# Designing a nanobody against a bacterial protein

The target is a bacterial protein, or possibly one domain of it, annotated as "Signal peptide prediction". The binder is a 119-residue nanobody, numbered sequentially along its chain rather than by an antibody scheme. All structures and binding outcomes here are computer predictions, not measurements.

Target sequence: MTHWRAIVRLLWASPCSAVGIVLAGVPLLAGGRARWSSGALEVTYRESEADCGRLARKLAFRGIVFGHVILAVTRSELLSIGPHERVHVRQYERWGPLFFFAYGASSIWQLLRGRSAYWDNHFEIEARARSAEACR

Starting nanobody: QVQLVESGGGLVQAGGSLRLSCTASGRFFSIVQMAWFRQAPGKEREFLATVSFSGGITYYMDSVKGRFTISRDKGKNTVYLQMDSLKPEDTAVYYCTAAGKDPGFTFYWGQGTQVTVSS

Computed backbone of the complex, before any changes:
């Protein structure tokens, strides 16, 4: 039964989603939009980079996920980064509140081994690999 | 435009080995990660393994862990898949993918190479 499993995953990741909802207040109070789509809450500030100031445009390719909340600066950016961010949603569903610590531990581990904290982070490697399926 | 060319596929007896290679060419600044997928007749395409280009960090699906080894050559923009202890179930078209630092996490796909494992 897929419905009860979806509920359990939502509850398990809910502390992280709550952080995302609080943080979503910033773009939403600035005139942004929120949309529930395909099992996640997508929150955007503007429709395109042309509608954004310099700082917002610099951040446009750095979407962020908290549980089931995906924060992106523009909707156009979200269309391209969405598959990657949805792998992070699934990681939050698996790890729940522990994901913050697991992600950090992976980055620290790679730094201690002389590697990249971001490009060699195990969760980022997985997200890049699995998002290729959606881009095909 | 980015092109991925797979090679090394073919027919092999069960228990044998094959080494696939895939070279990325075209206009892109740098590869950050490459991966292998496969698709058997009548089945969904499945992810097998990936390797990061900066640190060489690998991630494998359980179905191939221990039998398949992914590696990369940064200088040639090339990824390899060493497939050992091949089983008839491994018969499929094998696809290479690559991710660059392009905005939006664009992935590029190769044409595929056939691997057939006879019993």
């Amino acid at each position: 039964m897929t419905h009860w499993r979806a509920i359990v995953r939502l509850l398990w990741a809910s502390p992280c989603s709550a952080v995302g909802i609080v943080l979503a207040g910033v773009p939403l109070l600035a005139g942004g939009r929120a949309r529930w789509s395909s099992g996640a809450l997508e929150v955007t500030y503007r429709e395109s980079e042309a509608d954004c100031g310099r700082l917002a445009r610099k951040l446009a390719f750095r979407g962020i996920v908290f549980g089931h909340v995906i924060l992106a600066v523009t909707r156009s950016e979200l269309l391209s980064i969405g598959p990657h961010e949805r792998v992070h949603v699934r990681q939050y569903e698996r790890w729940g509140p522990l994901f913050f610590f697991a992600y950090g531990a992976s980055s620290i581990w790679q730094l201690l081994r002389g590697r990249s904290a971001y490009w060699d982070n195990h969760f980022e490697i997985e997200a890049r690999a699995r998002s290729a399926e959606a881009c095909r | 435009q980015v092109q991925l060319v797979e090679s090394g596929g073919g027919l092999v007896q069960a228990g044998g080995s094959l080494r696939l290679s895939c070279t990325a060419s075209g206009r892109f600044f740098s590869i950050v990660q490459m991966a292998w997928f496969r698709q058997a007749p009548g089945k969904e395409r499945e992810f097998l393994a990936t390797v990061s280009f900066s640190g060489g960090i690998t991630y494998y699906m359980d179905s191939v862990k221990g039998r398949f080894t992914i590696s990369r050559d940064k200088g040639k923009n090339t990824v390899y898949l060493q497939m050992d202890s091949l089983k008839p179930e491994d018969t499929a078209v094998y696809y290479c993918t690559a991710a660059g630092k392009d905005p939006g996490f664009t992935f590029y796909w190769g044409q595929g190479t056939q691997v057939t494992v006879s019993s």

The starting design lies along the target's helical stretch from Ile125 to Glu133. Binder Gln33, in CDR1, hydrogen-bonds to target Arg128 and the backbone of Ile125, while framework residues Phe37, Phe47 and Trp109 cover target Ala129, Ala132 and Glu133. CDR2 gathers around Asp120 in the neighbouring target loop, and CDR3 reaches target Phe61, Ile81 and His84.

Each round applies a set of swaps to the current lead, the best design so far. Swaps always refer to the binder.

## The CDR3 tip and the CDR2 contact with Asp120

Round 1 makes two CDR3 swaps, P103T and F105V. Binder Pro103 rests on target Phe61, and Phe105 lies against target Ile81 and His84. Computed binding hardly moves, so the starting design remains the lead. Thr103 only grazes target Arg62, while Val105 keeps both of the phenylalanine's partners. A smaller hydrophobic side chain seems able to serve this patch.

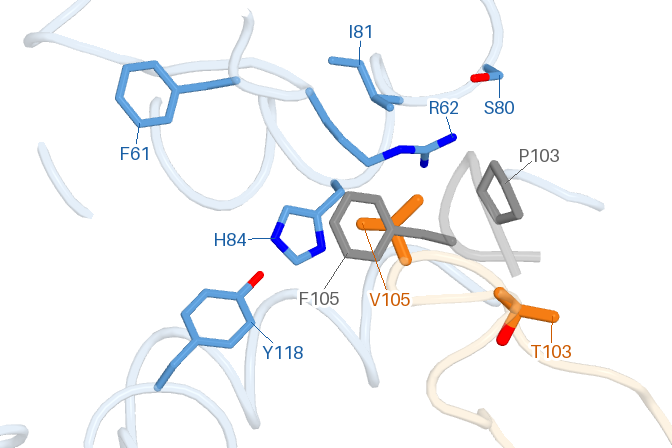
P103T and F105V near target Phe61, Arg62, Ile81 and His84, with old side chains in gray, new ones in orange and target residues in blue. These views use one predicted model apiece and draw its polar contacts as dashes; the description keeps to bonds found in a majority of the models.

Round 2 combines S52T, I57V and Y59L in CDR2. Ser52 hydrogen-bonds to target Asp120 and touches Ile125, while Ile57 contacts target Gln110, Arg115, Asp120 and Ile125. Tyr59 lies on target Glu126 and hydrogen-bonds to Arg130. The variant is predicted to bind better, and all three swaps carry forward.

Thr52 keeps the serine's contacts and adds packing against Asp120, and Val57 gives up only Gln110. Leu59 loses the Arg130 bond but touches Ile125 as well as Glu126. Compact, branched side chains may fit more snugly around the hydrophobic Ile125, though no single swap can be credited.

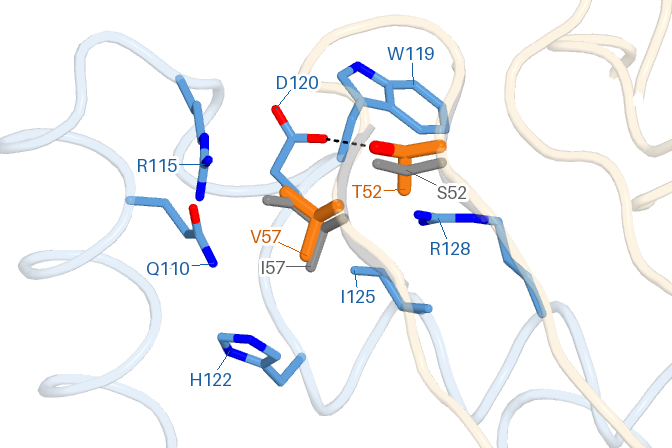
I57V and S52T beside target Gln110, Arg115, Asp120 and Ile125.

Round 3 tries T52H and G55D. Both original residues hydrogen-bond to target Asp120, Thr52 while also packing there and on Ile125, and Gly55 through its backbone. Computed binding goes down sharply, and the lead stands. No reliable bound arrangement emerges, so there are no new contacts to read. Histidine may be too bulky at 52, and an aspartate at 55 could be repelled by Asp120.

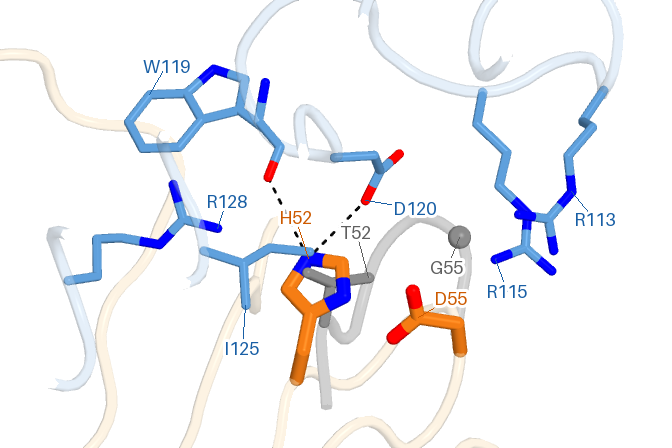
T52H and G55D with target Arg115, Trp119, Asp120 and Ile125.

## CDR3 against the target helices

Round 4 pairs F105Y with F107T. Phe105 sits on target Ile81 and His84, and in the current lead Phe107 spans target Arg128, Ser131, Ala132 and Cys135. The pair outperforms the lead in silico, and both swaps are kept.

Tyr105 preserves the ring's packing and adds a hydrogen bond to target Tyr118. Thr107 touches only Ala132, and binder Thr52 stops packing on Asp120. The new bond may help, or the smaller residue at 107 may let CDR3 settle more comfortably. Evidently, broad contact from a ring at 107 is dispensable here.

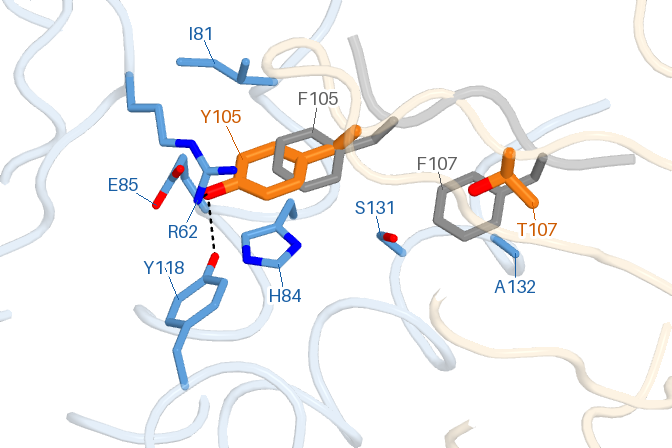
F105Y and F107T among target Ile81, His84, Tyr118, Ser131 and Ala132.

Round 5 introduces V32Y in CDR1 and G104Y in CDR3. Val32 leans on target Trp119, and Gly104 just brushes target Ser80 and Ile81. Predicted binding is about the same, and neither swap is adopted. Each tyrosine repeats the contacts of its predecessor, while binder Tyr105 loses its bond to Tyr118. The added rings apparently find little extra surface to cover.

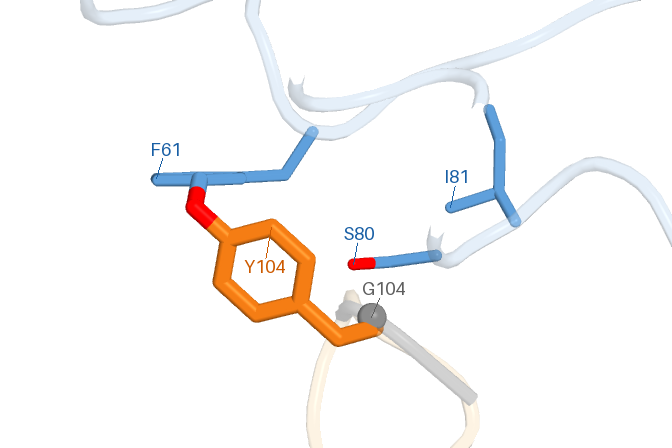
G104Y near target Phe61, Ser80 and Ile81.

## The centre of the interface, around Ile125 and Ala129

Round 6 makes Q33R and L59F. Gln33 packs on target Ile125 and Arg128, hydrogen-bonding to the backbone of the first and to the second. Leu59 now contacts just Glu126. This variant is predicted to bind far worse and is dropped.

It has no dependable docked structure. Arginine at 33 would bring a positive charge up to Arg128 and remove an amide that can both donate and accept hydrogen bonds. That is the likelier problem, since position 59 held a ring in the starting design, but the swaps are not tested apart.

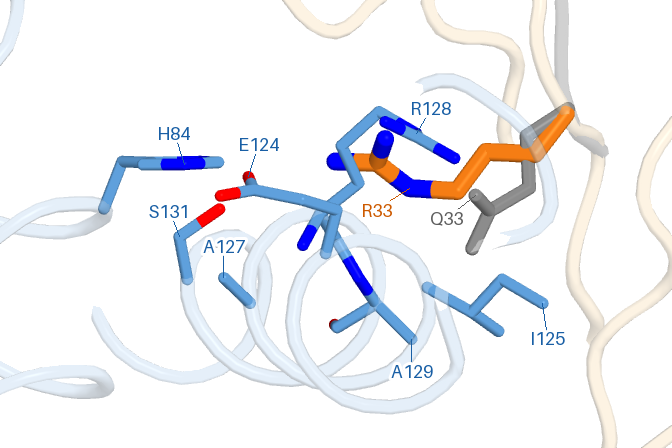
Q33R near target Ile125, Arg128 and Ala129, with the variant overlaid on the earlier design's pose.

Round 7 brings together V32L, Q33V and T50W. Val32 touches target Trp119, Gln33 bonds to Ile125 and Arg128, and Thr50 in CDR2 sits against target Ala129. The design underperforms badly in silico, leaving the lead in place, and its position on the target is uncertain. Valine cannot make the side-chain hydrogen bonds of glutamine. Tryptophan may also be too large at 50, because the tiny Ala129 side chain probably lets its helix come close to the binder.

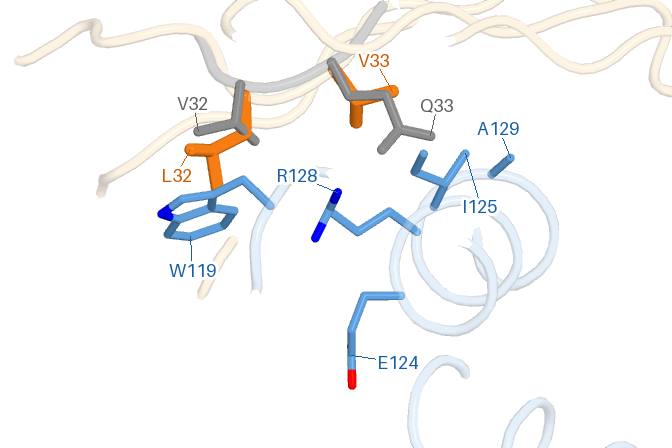
Q33V and V32L beside target Trp119, Ile125 and Arg128, with the variant superimposed on the earlier design's pose.

## The target's Arg115 to Asp120 loop and the His84 patch

Round 8 tests T52F with Y105R. Thr52 bonds to target Asp120 and touches Ile125, while Tyr105 covers target Ile81 and His84 and bonds to Tyr118. The result is a large fall in computed binding, and the variant is set aside without a trustworthy model of the complex. Phenylalanine, like histidine earlier, puts a ring where small hydroxyl-bearing residues have fitted. Arginine may also suit the partly hydrophobic patch at 105 poorly.

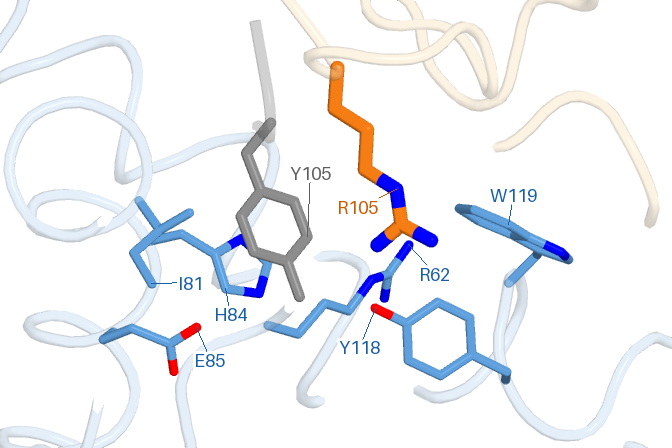
Y105R near target Ile81, His84 and Tyr118, with the variant placed on the earlier design's pose.

Round 9 combines G55P, L59P and Y105Q. The Gly55 backbone bonds to target Asp120, Leu59 rests on Glu126, and Tyr105 contacts Ile81, His84 and Tyr118. The variant is predicted to bind much worse, so nothing carries forward.

The Pro55 backbone bonds to target Arg115 instead, and Pro59 has no consistent contact. Gln105 keeps the Tyr118 bond but loses the packing. Binder Thr52 lets go of Asp120, and Val57 leaves both Asp120 and Ile125. A new bond from binder Arg45 to the backbone of target Ala132 does not compensate. Proline restricts the backbone and has no amide hydrogen to donate, so the two prolines probably disturb CDR2.

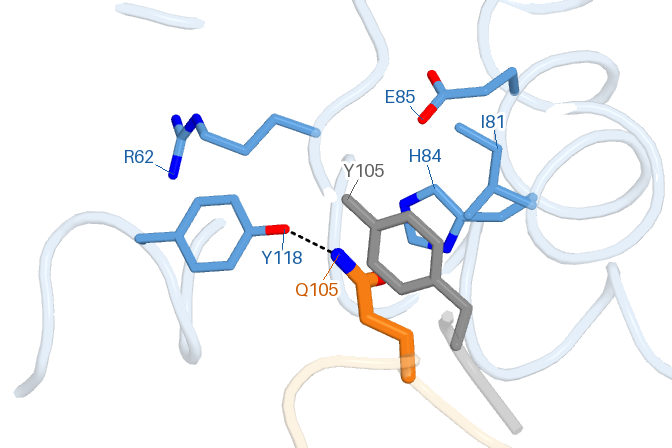
Y105Q with target Ile81, His84 and Tyr118.

Round 10 makes S54T, G55N and Y105L. Ser54 and Gly55 both bond to target Asp120, and Tyr105 occupies the Ile81, His84 and Tyr118 patch. In silico the variant is level with the current lead, which stays.

Thr54 skims target Trp119, Asn55 packs on Arg115 and bonds to Asp120, and Leu105 finds no stable partner. Elsewhere, binder Thr52 loses its Asp120 bond, Gln33 its packing on Arg128, and Lys101 its contact with Trp119. Asn55 may offset some of this, but the contacts do not really explain the unchanged outcome.

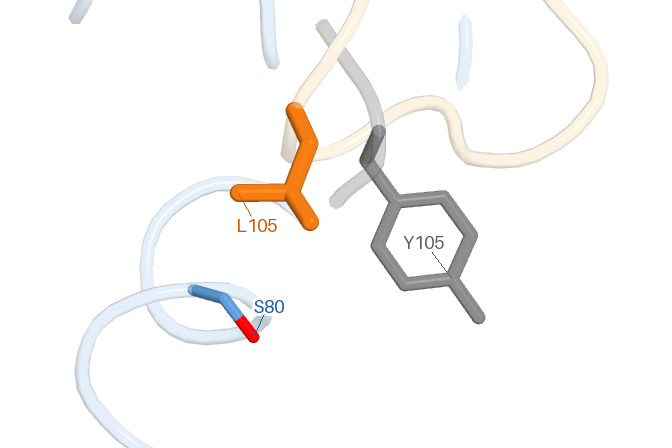
Y105L near target Ser80, with the old binder overlaid on the new pose.

## Positions facing Trp119, Ala129 and His84

Round 11 tries V32W, T50F and A99W. Val32 contacts target Trp119 and Thr50 contacts Ala129, while Ala99 in CDR3 has no lasting contact with the target. Computed binding goes down steeply, and the swaps are discarded. No convincing complex is predicted. Position 32 has already accepted tyrosine, so crowding at 50 or 99 seems more likely, although any of the three could contribute.

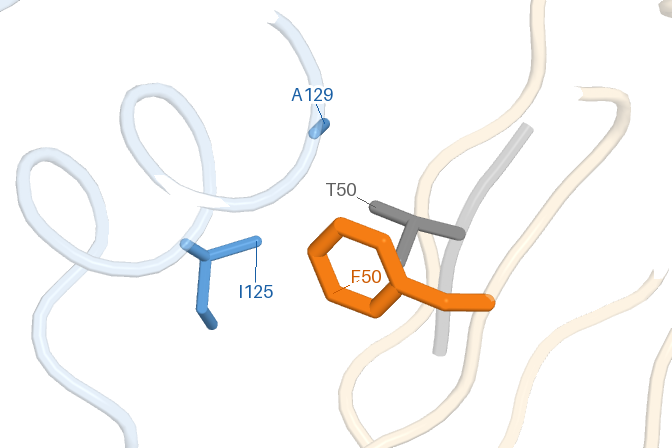
T50F facing target Ile125 and Ala129.

Round 12 pairs T50Y with Y105D, replacing the threonine on target Ala129 and the tyrosine on Ile81, His84 and Tyr118. The lead holds, as this variant underperforms it by a wide margin in silico. Again the binder has no well-defined placement. Every aromatic tried at 50 has come with a large loss, which suggests limited room, though always alongside other swaps. Aspartate at 105 also brings a charge to a partly hydrophobic surface.

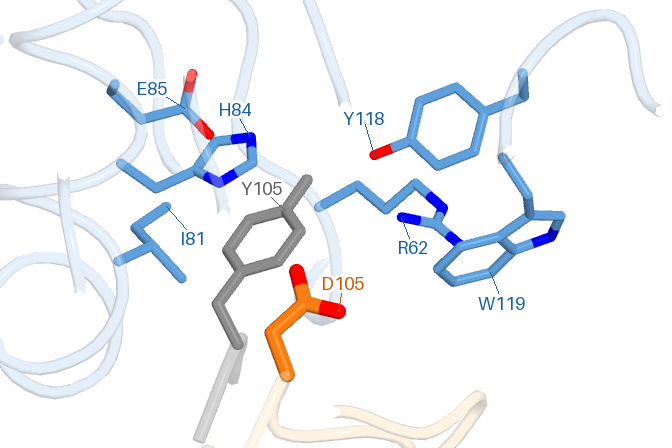
Y105D near target Ile81, His84, Glu85 and Tyr118.

## CDR3 and the rim around Trp119 and Asp120

Round 13 makes G104P and Y105F. Gly104 lightly touches target Ser80 and Ile81, and Tyr105 packs on Ile81 and His84 while bonding to Tyr118. There is no clear change in predicted binding, and the lead is retained. Pro104 settles on Ser80, but Phe105 has no persistent contact. As in round 10, the contacts of Tyr105 appear dispensable, perhaps offset here by the proline.

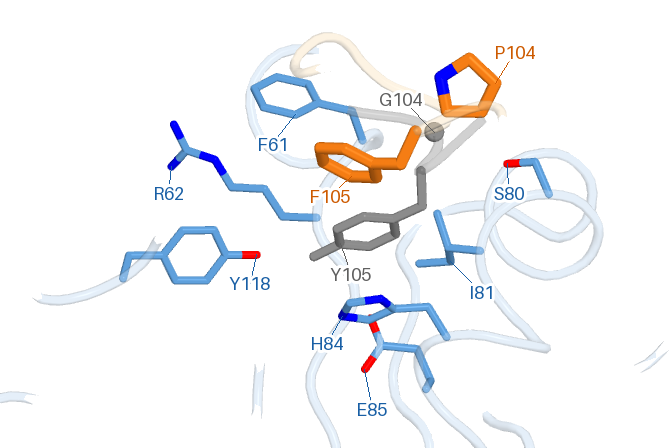
G104P and Y105F beside target Ser80, Ile81, His84 and Tyr118.

Round 14 combines V32N and S54T. Val32 lies on target Trp119, and Ser54 bonds to Asp120. Computed binding holds roughly steady, so neither swap is taken up. Asn32 still touches Trp119, and Thr54 keeps the Asp120 bond while also reaching Trp119. Threonine preserves the hydroxyl at 54, and position 32 seems to accept varied chemistry.

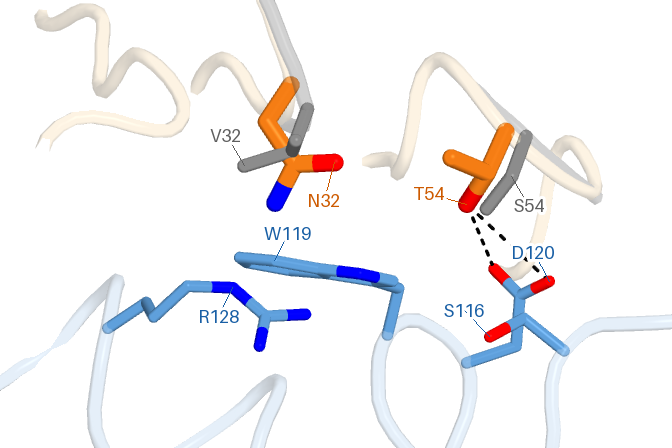
S54T and V32N next to target Trp119 and Asp120.

Round 15 tests G55S with Y105F. Gly55 bonds to target Asp120 through its backbone, and Tyr105 contacts Ile81, His84 and Tyr118. This design is predicted to bind better and becomes the current lead.

Ser55 bonds to Asp120, while binder Thr52 and Ser54 no longer do. Phe105 now packs against target His84, Trp119 and Arg128, and binder Lys101 leaves Trp119. Serine's small, neutral hydroxyl suits a carboxylate, and the phenyl ring may benefit from its aromatic and cationic neighbours. Y105F brought no gain in round 13, which hints at a role for Ser55, but G104P clouds that comparison.

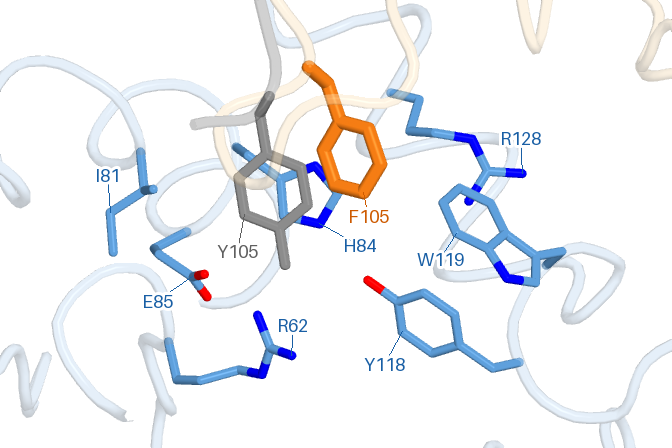
Y105F among target His84, Tyr118, Trp119 and Arg128.

Round 16 makes P103D and F105Y. Pro103 rests on target Phe61, and Phe105 lies against His84, Trp119 and Arg128. The variant ties with the lead in silico and is not adopted.

Asp103 forms a salt bridge with target Arg128, bonds to Tyr118, makes a backbone hydrogen bond with His84, and packs on Tyr118 and Trp119. It also comes near the like-charged Glu124. Tyr105 returns to Ile81 and His84. Repulsion and the cost of stripping water from a carboxylate may cancel the new interactions.

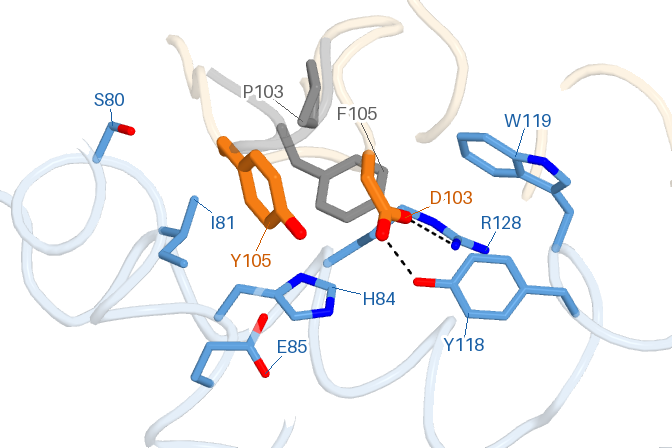
P103D and F105Y with target Ile81, His84, Tyr118, Trp119 and Arg128.

## What the target wants from a binder

The best design overall comes from round 15. It carries S52T, G55S, I57V, Y59L and F107T, with position 105 back at its original phenylalanine. It is predicted to bind far better than the starting design, although confidence in its modelled interface is only moderate.

Final nanobody: QVQLVESGGGLVQAGGSLRLSCTASGRFFSIVQMAWFRQAPGKEREFLATVTFSSGVTLYMDSVKGRFTISRDKGKNTVYLQMDSLKPEDTAVYYCTAAGKDPGFTTYWGQGTQVTVSS

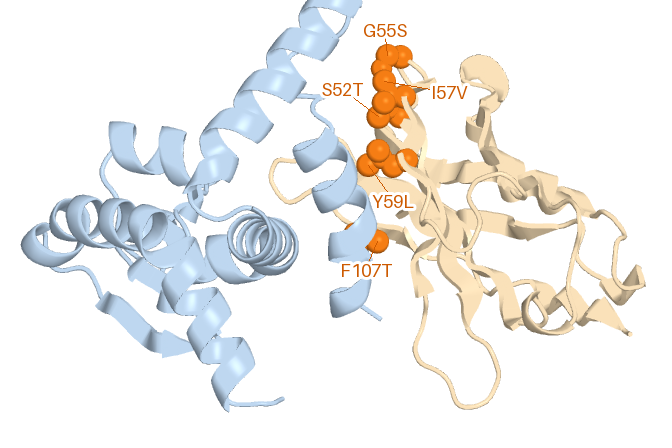
The whole final complex, with the target in pale blue, the binder in pale orange and side chains that differ from the start as orange spheres.

The predictions favor a close fit along the target helix from Ile125 to Glu133. Binder Gln33 supplies a neutral amide for Arg128 and the Ile125 backbone, and small threonines at 50 and 107 face Ala129 and Ala132. Framework Phe37, Phe47 and Trp109 provide the aromatic cover, though they were never varied.

In CDR2, the favored arrangement puts compact Thr52, Val57 and Leu59 around target Ile125, with a neutral hydrogen-bond donor such as Ser55 for Asp120. In CDR3, an aromatic at 105 near target His84 features in every lead, although valine and leucine appear in variants that hold level. Positions 32, 54, 103 and 104 tolerate some change without a clear predicted gain.

The predictions argue against rings at 50 or 52, replacing Gln33, prolines at 55 and 59, an acid at 55, and charge at 105. Each warning rests on swaps made in combination. Extra contacts alone are a poor guide, since even a new salt bridge can leave computed binding where it was.